# Designing a minibinder for a SocA-like Panacea domain

A phenylalanine on a surface loop of the target lies among the aromatic side chains of a 92-residue helical minibinder. The target is a bacterial antitoxin SocA-like Panacea domain-containing protein. All structures and binding outcomes here are computed predictions, not measurements.

Target sequence: MVSVIDVASYILQQRGSMTTMKLQKLCYYSQAWNLAWDEKPLFHEPIQAWANGPVVYALFERHRGKFVVEQDDIAGNPEALDCDARETIDAVLDAYGHLTGQQLSDITHSERPWKVARGEVSEGEYCSEAIDLDIMQDYYGGLDSAAAS

Starting binder: MDEENEKLLEELFGKMFELYNYFEKSSKKKKKALKEILKNKDKYEKLDKEIVQKYKDSFEEFKEFLKNFIKIFPEEKEDVEKVYELIDKLLK

Folding the sequences together gives this model.
């Protein structure tokens, strides 16, 4: 299990610069699908249910103040990832990498893990509640099973 | 890309980040960021087109964000629309 910083660095290595919103959502989906496929977390840092979708605060600290980031801005270690982790991230990039950060954010707002963590918090209001990894595993695992049928 | 254009772009990106990350900051910071972008509109309109085109997709994404921002904070609509028009102008 690695840091989200290493995951983010790998994503930037593969795709080049991007907005910080897009980077955060691609890291979220990397965790989501690692939970669905490998039944374990990809990275150890918690994910919070912010108003504009899931955010990993540890990664936010690395890109705070920046609208667009490059690999050097995050300064993680892609070599810390094993081949199973890279396989998951590559699949996420293939499926989601063409979407903008805003499009990805909108998708997360329709999905149960973010919605449950928000609870009764109004759209646009502050929320830093952690998104439950068991709910993520169940939800995205269910999506995967449905696609297979 | 010369140093002056890079500094100006980074300044604009900093203000765009303040809007983009509106959950951590009060409405006062959002209003300030909008007004500061508009205050410097003439400077930003002079950004080198090659530099702007390098970040075309990021600017297009910001325009999508502004449309959503208006829905959540309709009281800021007038200033946000002016920023949207500035970004449109940069991309042309």
């Amino acid at each position: 299990m690695v840091s989200v910083i290493d995951v983010a660095s790998y994503i930037l290595q593969q795709r080049g610069s991007m907005t910080t919103m897009k980077l955060q959502k691609l890291c979220y989906y990397s965790q989501a699908w690692n939970l669905a496929w490998d039944e374990k977390p990809l990275f150890h840092e918690p994910i919070q249910a912010w108003a504009n979708g899931p955010v990993v605060y540890a990664l936010f600290e690395r890109h705070r103040g920046k609208f667009v980031v490059e690999q050097d801005d995050i300064a993680g270690n892609p070599e810390a990832l094993d081949c199973d982790a890279r396989e998951t991230i590559d699949a996420v990039l293939d499926a989601y990498g063409h979407l903008t950060g805003q499009q990805l954010s909108d998708i997360t707002h329709s999905e149960r893990p973010w919605k449950v963590a928000r609870g009764e918090v109004s759209e646009g209001e502050y929320c830093s509640e952690a998104i439950d990894l068991d709910i993520m595993q169940d939800y995205y695992g269910g999506l995967d099973s449905a696609a297979a049928s | 890309m010369d140093e002056e254009n890079e500094k100006l772009l980074e300044e604009l990106f900093g203000k765009m980040f303040e809007l983009y990350n509106y959950f951590e900051k009060s409405s006062k910071k959002k209003k300030k960021a909008l007004k500061e972008i508009l205050k410097n509109k003439d400077k930003y309109e002079k950004l080198d087109k090659e530099i702007v085109q390098k970040y075309k997709d990021s600017f297009e994404e910001f325009k999508e964000f502004l449309k959503n921002f208006i829905k959540i904070f309709p009281e800021e609509k007038e200033d946000v629309e002016k920023v949207y028009e500035l970004i449109d102008k940069l991309l042309k």

That phenylalanine is target F67, and binder F13, M16, Y20 and F62 gather around it. On binder helix 1, F17 lies against target F60 and R64 through K66. On helix 3, E61 hydrogen-bonds to target T19 and the backbone of G101, while E64 bonds to target T100.

Each design is made from, and compared with, the parent sequence, meaning the best binder so far.

## 1. E61→A, E64→Q

What happens when both helix 3 glutamates lose their charge? The design is predicted to bind more weakly. It cannot be placed reliably on the target, so its contacts are unknown. Alanine cannot make the side-chain bonds to target T19 and G101, a plausible cost, though the two mutations are not separated.

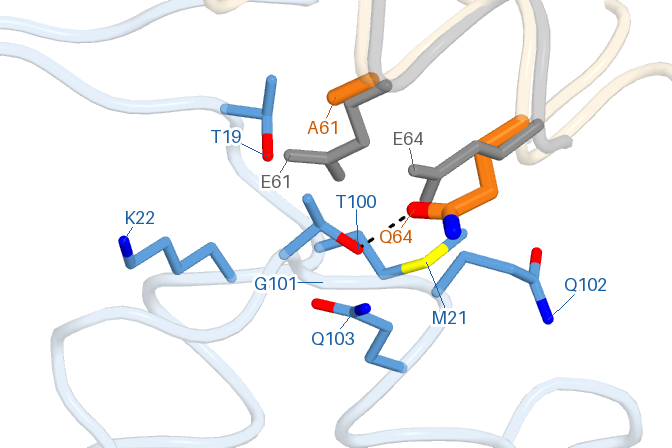
E61→A and E64→Q near target T19, T100 and Q102, with old side chains gray, new ones orange and target residues blue. These views use one predicted model apiece and draw its polar contacts as dashes; a bond that most other predictions lack is treated as absent in the text.

## 2. E61→L

Can leucine stand in for binder E61? The mutation is predicted to be very damaging, and no dependable binding position emerges. Leucine has similar bulk but no polar tip, which suggests that filling the space by target T19 and G101 is not enough.

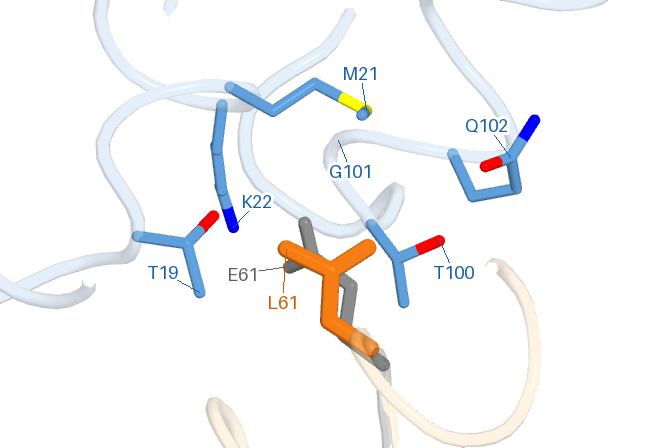
E61→L laid onto the parent's pose, near target T19, T100 and G101.

## 3. E64→S

How does a short serine fare at binder position 64? It is predicted to be tolerated, scoring about level with the parent sequence, which is kept. The hydrogen bond to target T100 disappears while contact with Q102 remains, so that bond seems to contribute little.

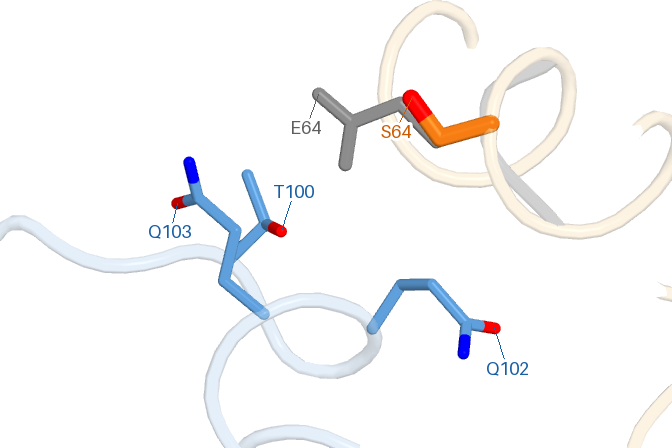
E64→S beside target T100, Q102 and Q103.

## 4. M16→F, Y55→R, E61→D, F62→W

What follows from larger aromatics, an arginine and a shorter acid? The design scores far below the parent sequence, and its placement is uncertain. The bigger rings may crowd target F67, arginine may suit target V68 poorly, and aspartate may fall short of target T19 and G101. No single cause is isolated.

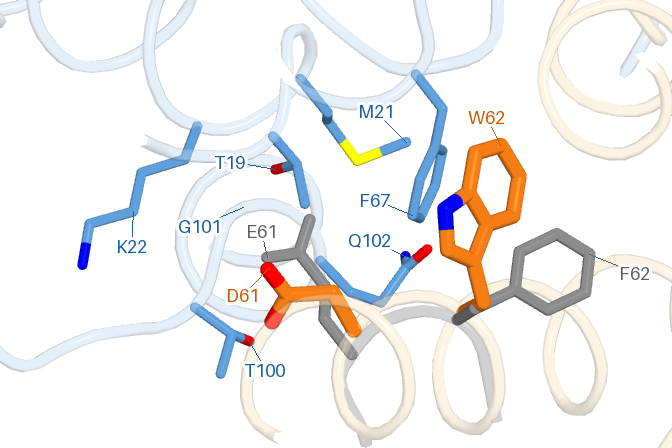
E61→D and F62→W laid onto the parent's pose, near target T19, F67 and G101.

## 5. E10→Q, F23→N

What do amides at binder positions 10 and 23 do? The design is predicted to bind much more tightly and becomes the parent sequence.

In the binder loop, F23 touched target W50 and bonded through its own backbone to Y126. N23 rests against both rings and hydrogen-bonds to the backbone of target C127, while binder Y22 gains contact with target A51. A compact polar residue may fit these target loops better. Position 10 has no persistent contact before or after, so F23→N is the likelier contributor, although it is not tested alone.

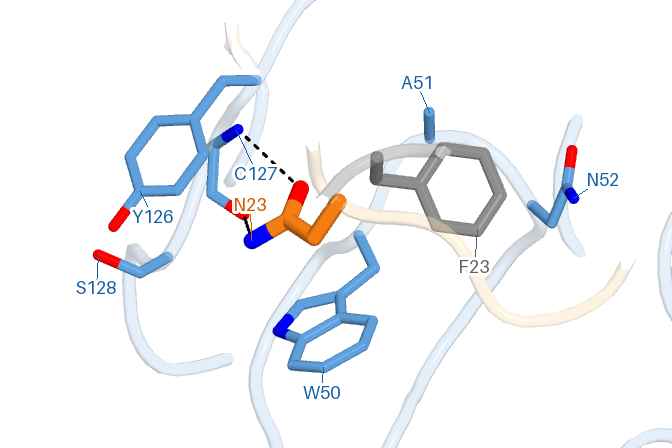
F23→N among target W50, A51, Y126 and C127.

## 6. N23→Q, E24→K, Y55→R, E64→K

How does the binder respond to a longer amide and added positive charge? These mutations are expected to hurt. The binder adopts a different pose, with positions 23, 24 and 64 making no lasting contact. Residue 55 leaves target V68 and forms a salt bridge with target D138, close to the like charge of R112. A new salt bridge need not make up for a displaced interface.

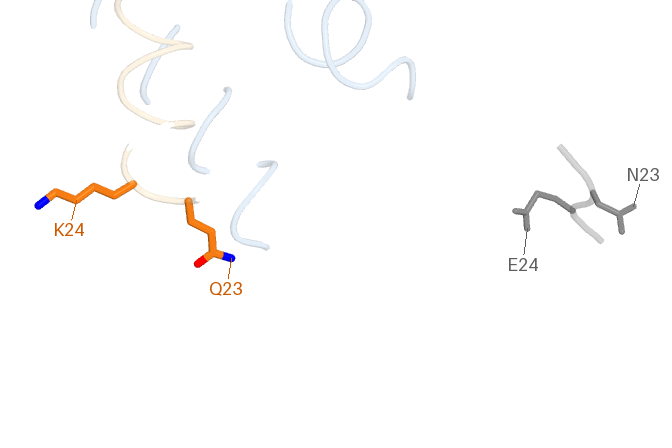
N23→Q and E24→K, with the old binder laid onto the new pose and no target residue near enough to draw.

## 7. F17→E, L19→F

What if helix 1 loses a ring at position 17 and gains one at 19? Weaker binding is predicted. E17 still meets target G65, K66 and F67 but loses F60 and R64, and position 19 stays off the interface. Binder K25 trades target Y126 for a salt bridge with E125, and binder Y22 loses target A51. The missing ring at 17 is the likeliest cost.

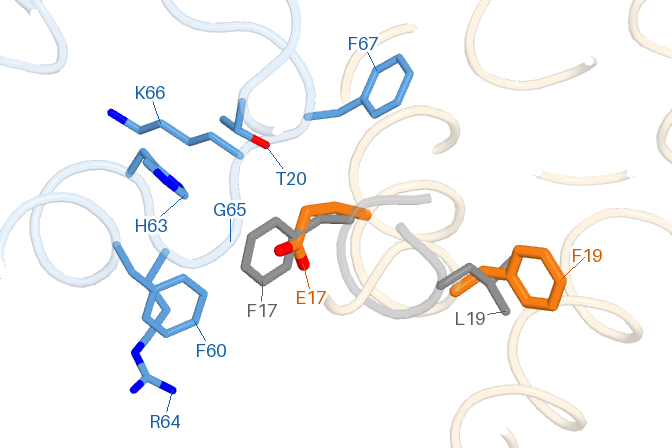
F17→E and L19→F with target F60, R64 and F67.

## 8. E61→Q

Can a neutral amide of the same length replace binder E61? This design scores below the parent sequence. Glutamine retains the hydrogen bonds to target T19 and the G101 backbone, although it fits less closely against G101, and binder F65 gains contact with target M21. Since the bonds survive, the negative charge itself may matter.

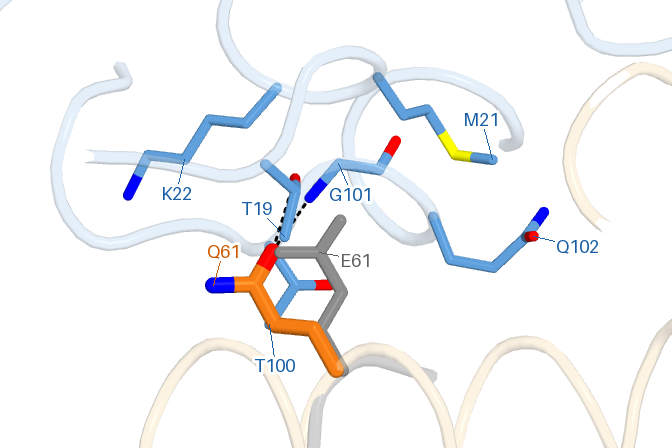
E61→Q beside target T19, K22, T100 and G101.

## 9. F65→D

What is the effect of an acid at binder position 65? It is predicted to be highly damaging. F65 only grazed target N52 and Q102, and D65 grazes T100 and Q102, so direct contacts explain little. Elsewhere, binder Y22 moves from target A51 and N52 to T20 and M21, and binder E64 loses its bond to target T100. The ring may help hold neighboring binder residues in place.

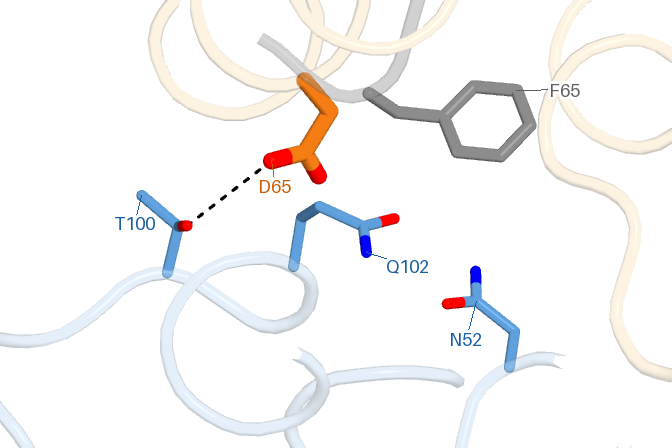
F65→D near target N52, T100 and Q102.

## 10. N21→D, E61→S

How does the binder fare with an acid added at 21 and removed at 61? It is predicted to bind far more weakly. Binder position 21 remains marginal, while S61 touches only target T100 and loses the bonds to T19 and G101. Binder F65 gains contact with target M21. Serine is probably too short, consistent with earlier results at 61, though D21 may share the blame.

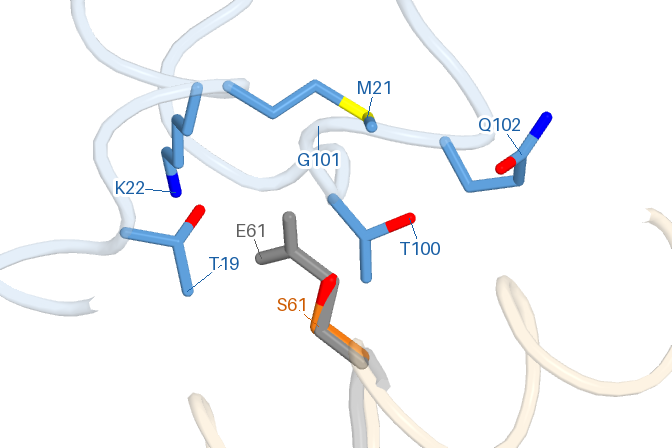
E61→S near target T19, T100 and G101.

## 11. S58→M

Does a longer, nonpolar side chain at binder position 58 make a difference? The change is predicted to be neutral and is not carried forward. Serine touched target F67, and methionine also reaches M18, T19 and V68. Wider contact brings no evident gain, perhaps because ordering a flexible side chain has its own cost.

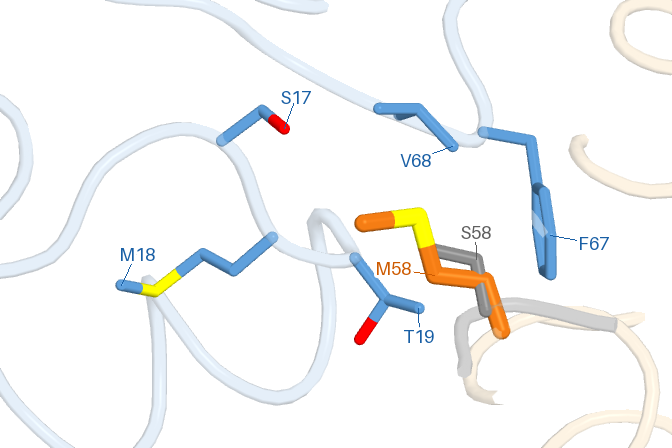
S58→M beside target M18, T19, F67 and V68.

## 12. Y55→E, E64→S

What happens when serine at 64 is paired with glutamate at 55? The pair is expected to hurt badly. Binder E55 only brushes target V68, where tyrosine had rested. S64 loses the bond to target T100, and binder K25 leaves target Y126. E64→S alone is tolerated in the starting sequence, so suspicion falls on placing a charge beside the nonpolar valine.

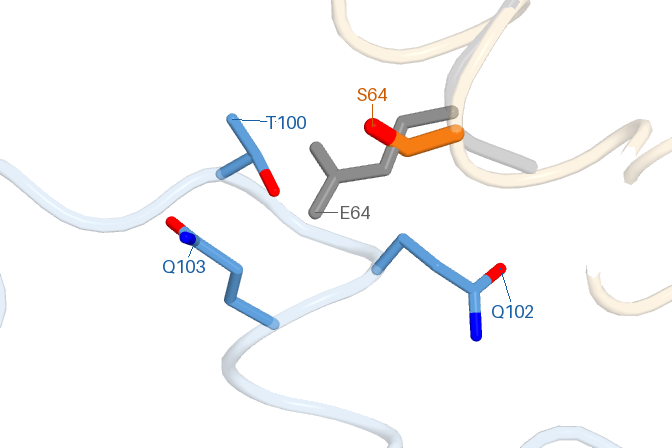
E64→S near target T100, Q102 and Q103.

## 13. F17→I

Is isoleucine a substitute for binder F17? The design scores below the parent sequence. Like glutamate, isoleucine keeps target G65, K66 and F67 but misses F60 and R64. Being hydrophobic is apparently insufficient without the reach of the flat ring.

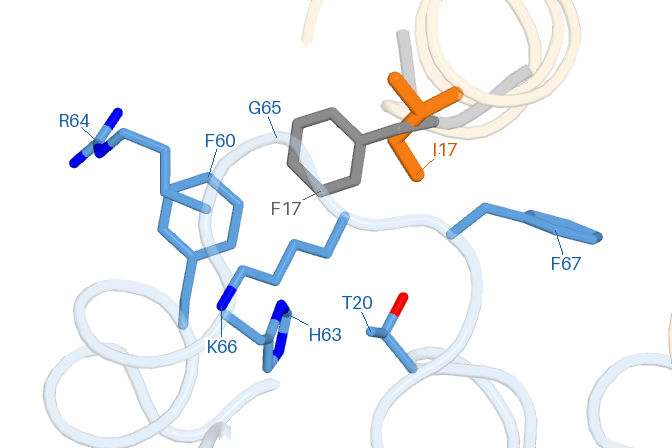
F17→I with target F60 and R64 through F67.

## 14. F17→K, Y20→L, K25→Y, I72→V

What comes of replacing two helix 1 aromatics along with residues 25 and 72? Much weaker binding is predicted. Binder K17 misses target F60 and R64, L20 loses target T19 and the backbone bond to N52, and Y25 loses target Y126. V72 still touches target E123, and binder N23 gains a bond to the target A51 backbone. The losses probably add up, but their shares are unknown.

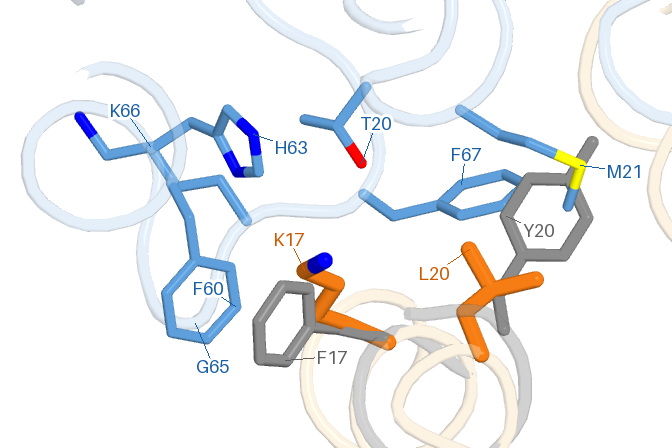
F17→K and Y20→L near target M21, F60 and F67.

## 15. E24→S

What does a small, neutral residue do at binder loop position 24? It is predicted to be advantageous, and this design becomes the parent sequence. S24 settles against target Y126, which glutamate scarcely reached. Binder K25 shifts from Y126 to a backbone-to-backbone hydrogen bond with target G124, and binder Y20 bonds to the target Q102 backbone. Less bulk, or less negative charge near target E123 and E125, may ease the loop's approach.

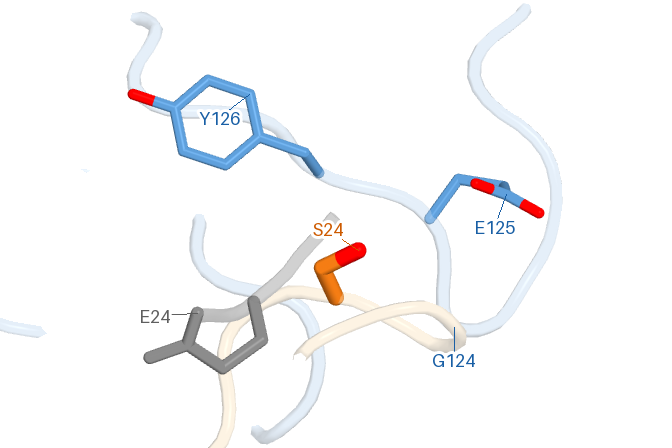
E24→S beside target G124, E125 and Y126.

## 16. N21→M, N23→D, E64→M, V80→A

How do two methionines, an aspartate and an alanine fare together? The design is predicted to bind more weakly. Binder M21 extends from target F60 to T20, M21, V55 and H63. However, D23 loses target Y126 and the C127 bond, and the recent contacts of binder S24 with Y126 and the backbone bond from binder K25 to target G124 disappear. M64 keeps only target Q103, and position 80 remains out of contact. Disruption of the loop may outweigh the added packing.

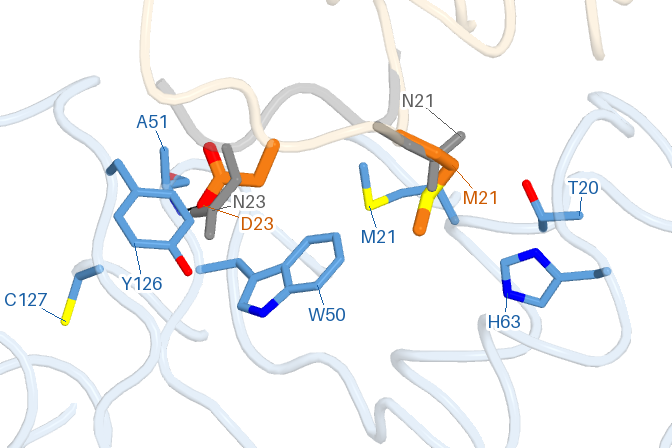
Binder N21→M and N23→D near target M21, W50, Y126 and C127.

## 17. M16→L, N21→V, Y22→M, F65→N

What if binder positions 22 and 65 lose their rings while 16 and 21 become branched? The result scores far below the parent sequence. L16 and V21 keep target F67 and F60 respectively, M22 loses target A51, and N65 hydrogen-bonds to target Q102. Binder Y20 switches its bond from the Q102 backbone to target T19, and binder K25 leaves target G124 for Y126. Losing F65 is a plausible cause, given design 9, but it is not isolated here.

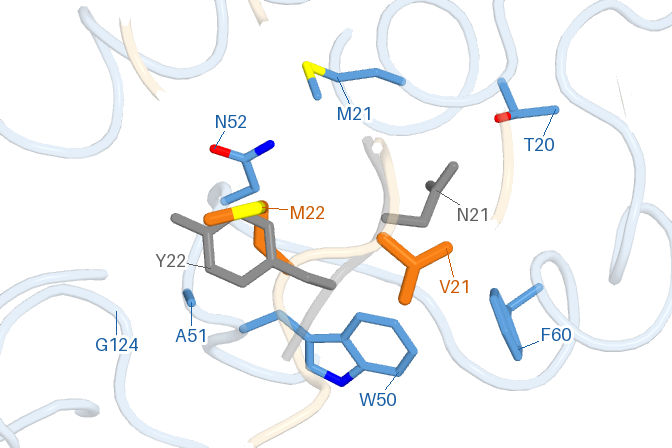
Y22→M and N21→V near target A51, N52 and F60.

## 18. N21→M, S26→D, S58→A, K71→R

How does methionine at binder position 21 fare in different company? This combination is expected to help, and all its mutations are kept. Where N21 touched target F60, methionine also reaches the nonpolar target M21 and V55. R71 forms a salt bridge with target E123, whereas lysine had no stable partner. A58 retains target F67, and position 26 stays out of contact.

Binder F73 gains target G124, K25 trades its G124 bond for target Y126, and binder Y22 and S24 lose target A51 and Y126 respectively. The methionine and arginine are plausible contributors, but neither is tested alone.

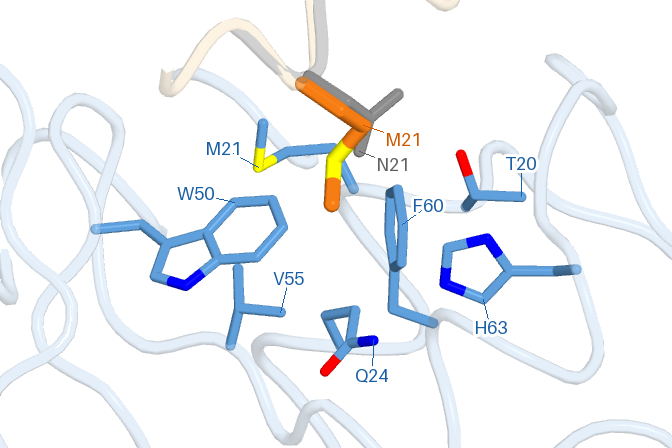
Binder N21→M among target M21, V55 and F60.

## What the predictions favor

The best design overall is design 18, which carries E10→Q, N21→M, F23→N, E24→S, S26→D, S58→A and K71→R. It scores far above the starting binder, and its interface is predicted with confidence.

Final binder: MDEENEKLLQELFGKMFELYMYNSKDSKKKKKALKEILKNKDKYEKLDKEIVQKYKDAFEEFKEFLKNFIRIFPEEKEDVEKVYELIDKLLK

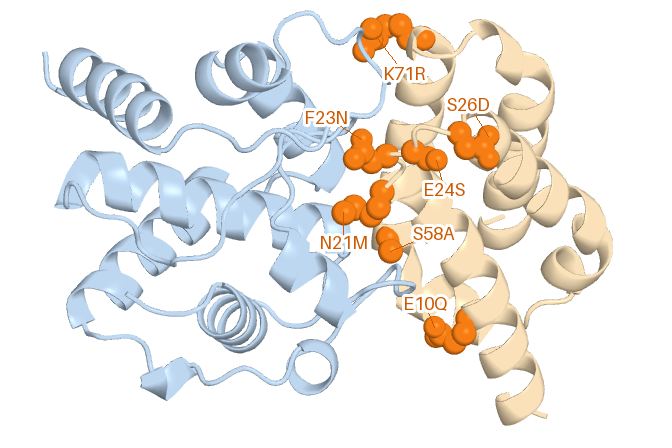
The final complex, with the target pale blue, the binder pale orange and side chains that differ from the start as orange spheres.

The predictions favor a nonpolar face around target F67 and V68, supplied by binder F13, M16, F17, Y20, Y55, A58 and F62. Position 17 does best with a ring that reaches target F60, and methionine at binder position 21 can extend that face. On helix 3, they favor glutamate at 61, bonded to target T19 and G101, and phenylalanine at 65. Positions 58 and 64 are more forgiving.

Near target W50, Y126 and C127, they favor small, neutral polar residues, namely binder N23 and S24. Arginine at 71 offers a partner for target E123.

They disfavor replacing binder E61, even with glutamine, removing the rings at 17 or 65, and probably putting a charge at 55. Extra contacts alone are no guarantee of tighter predicted binding.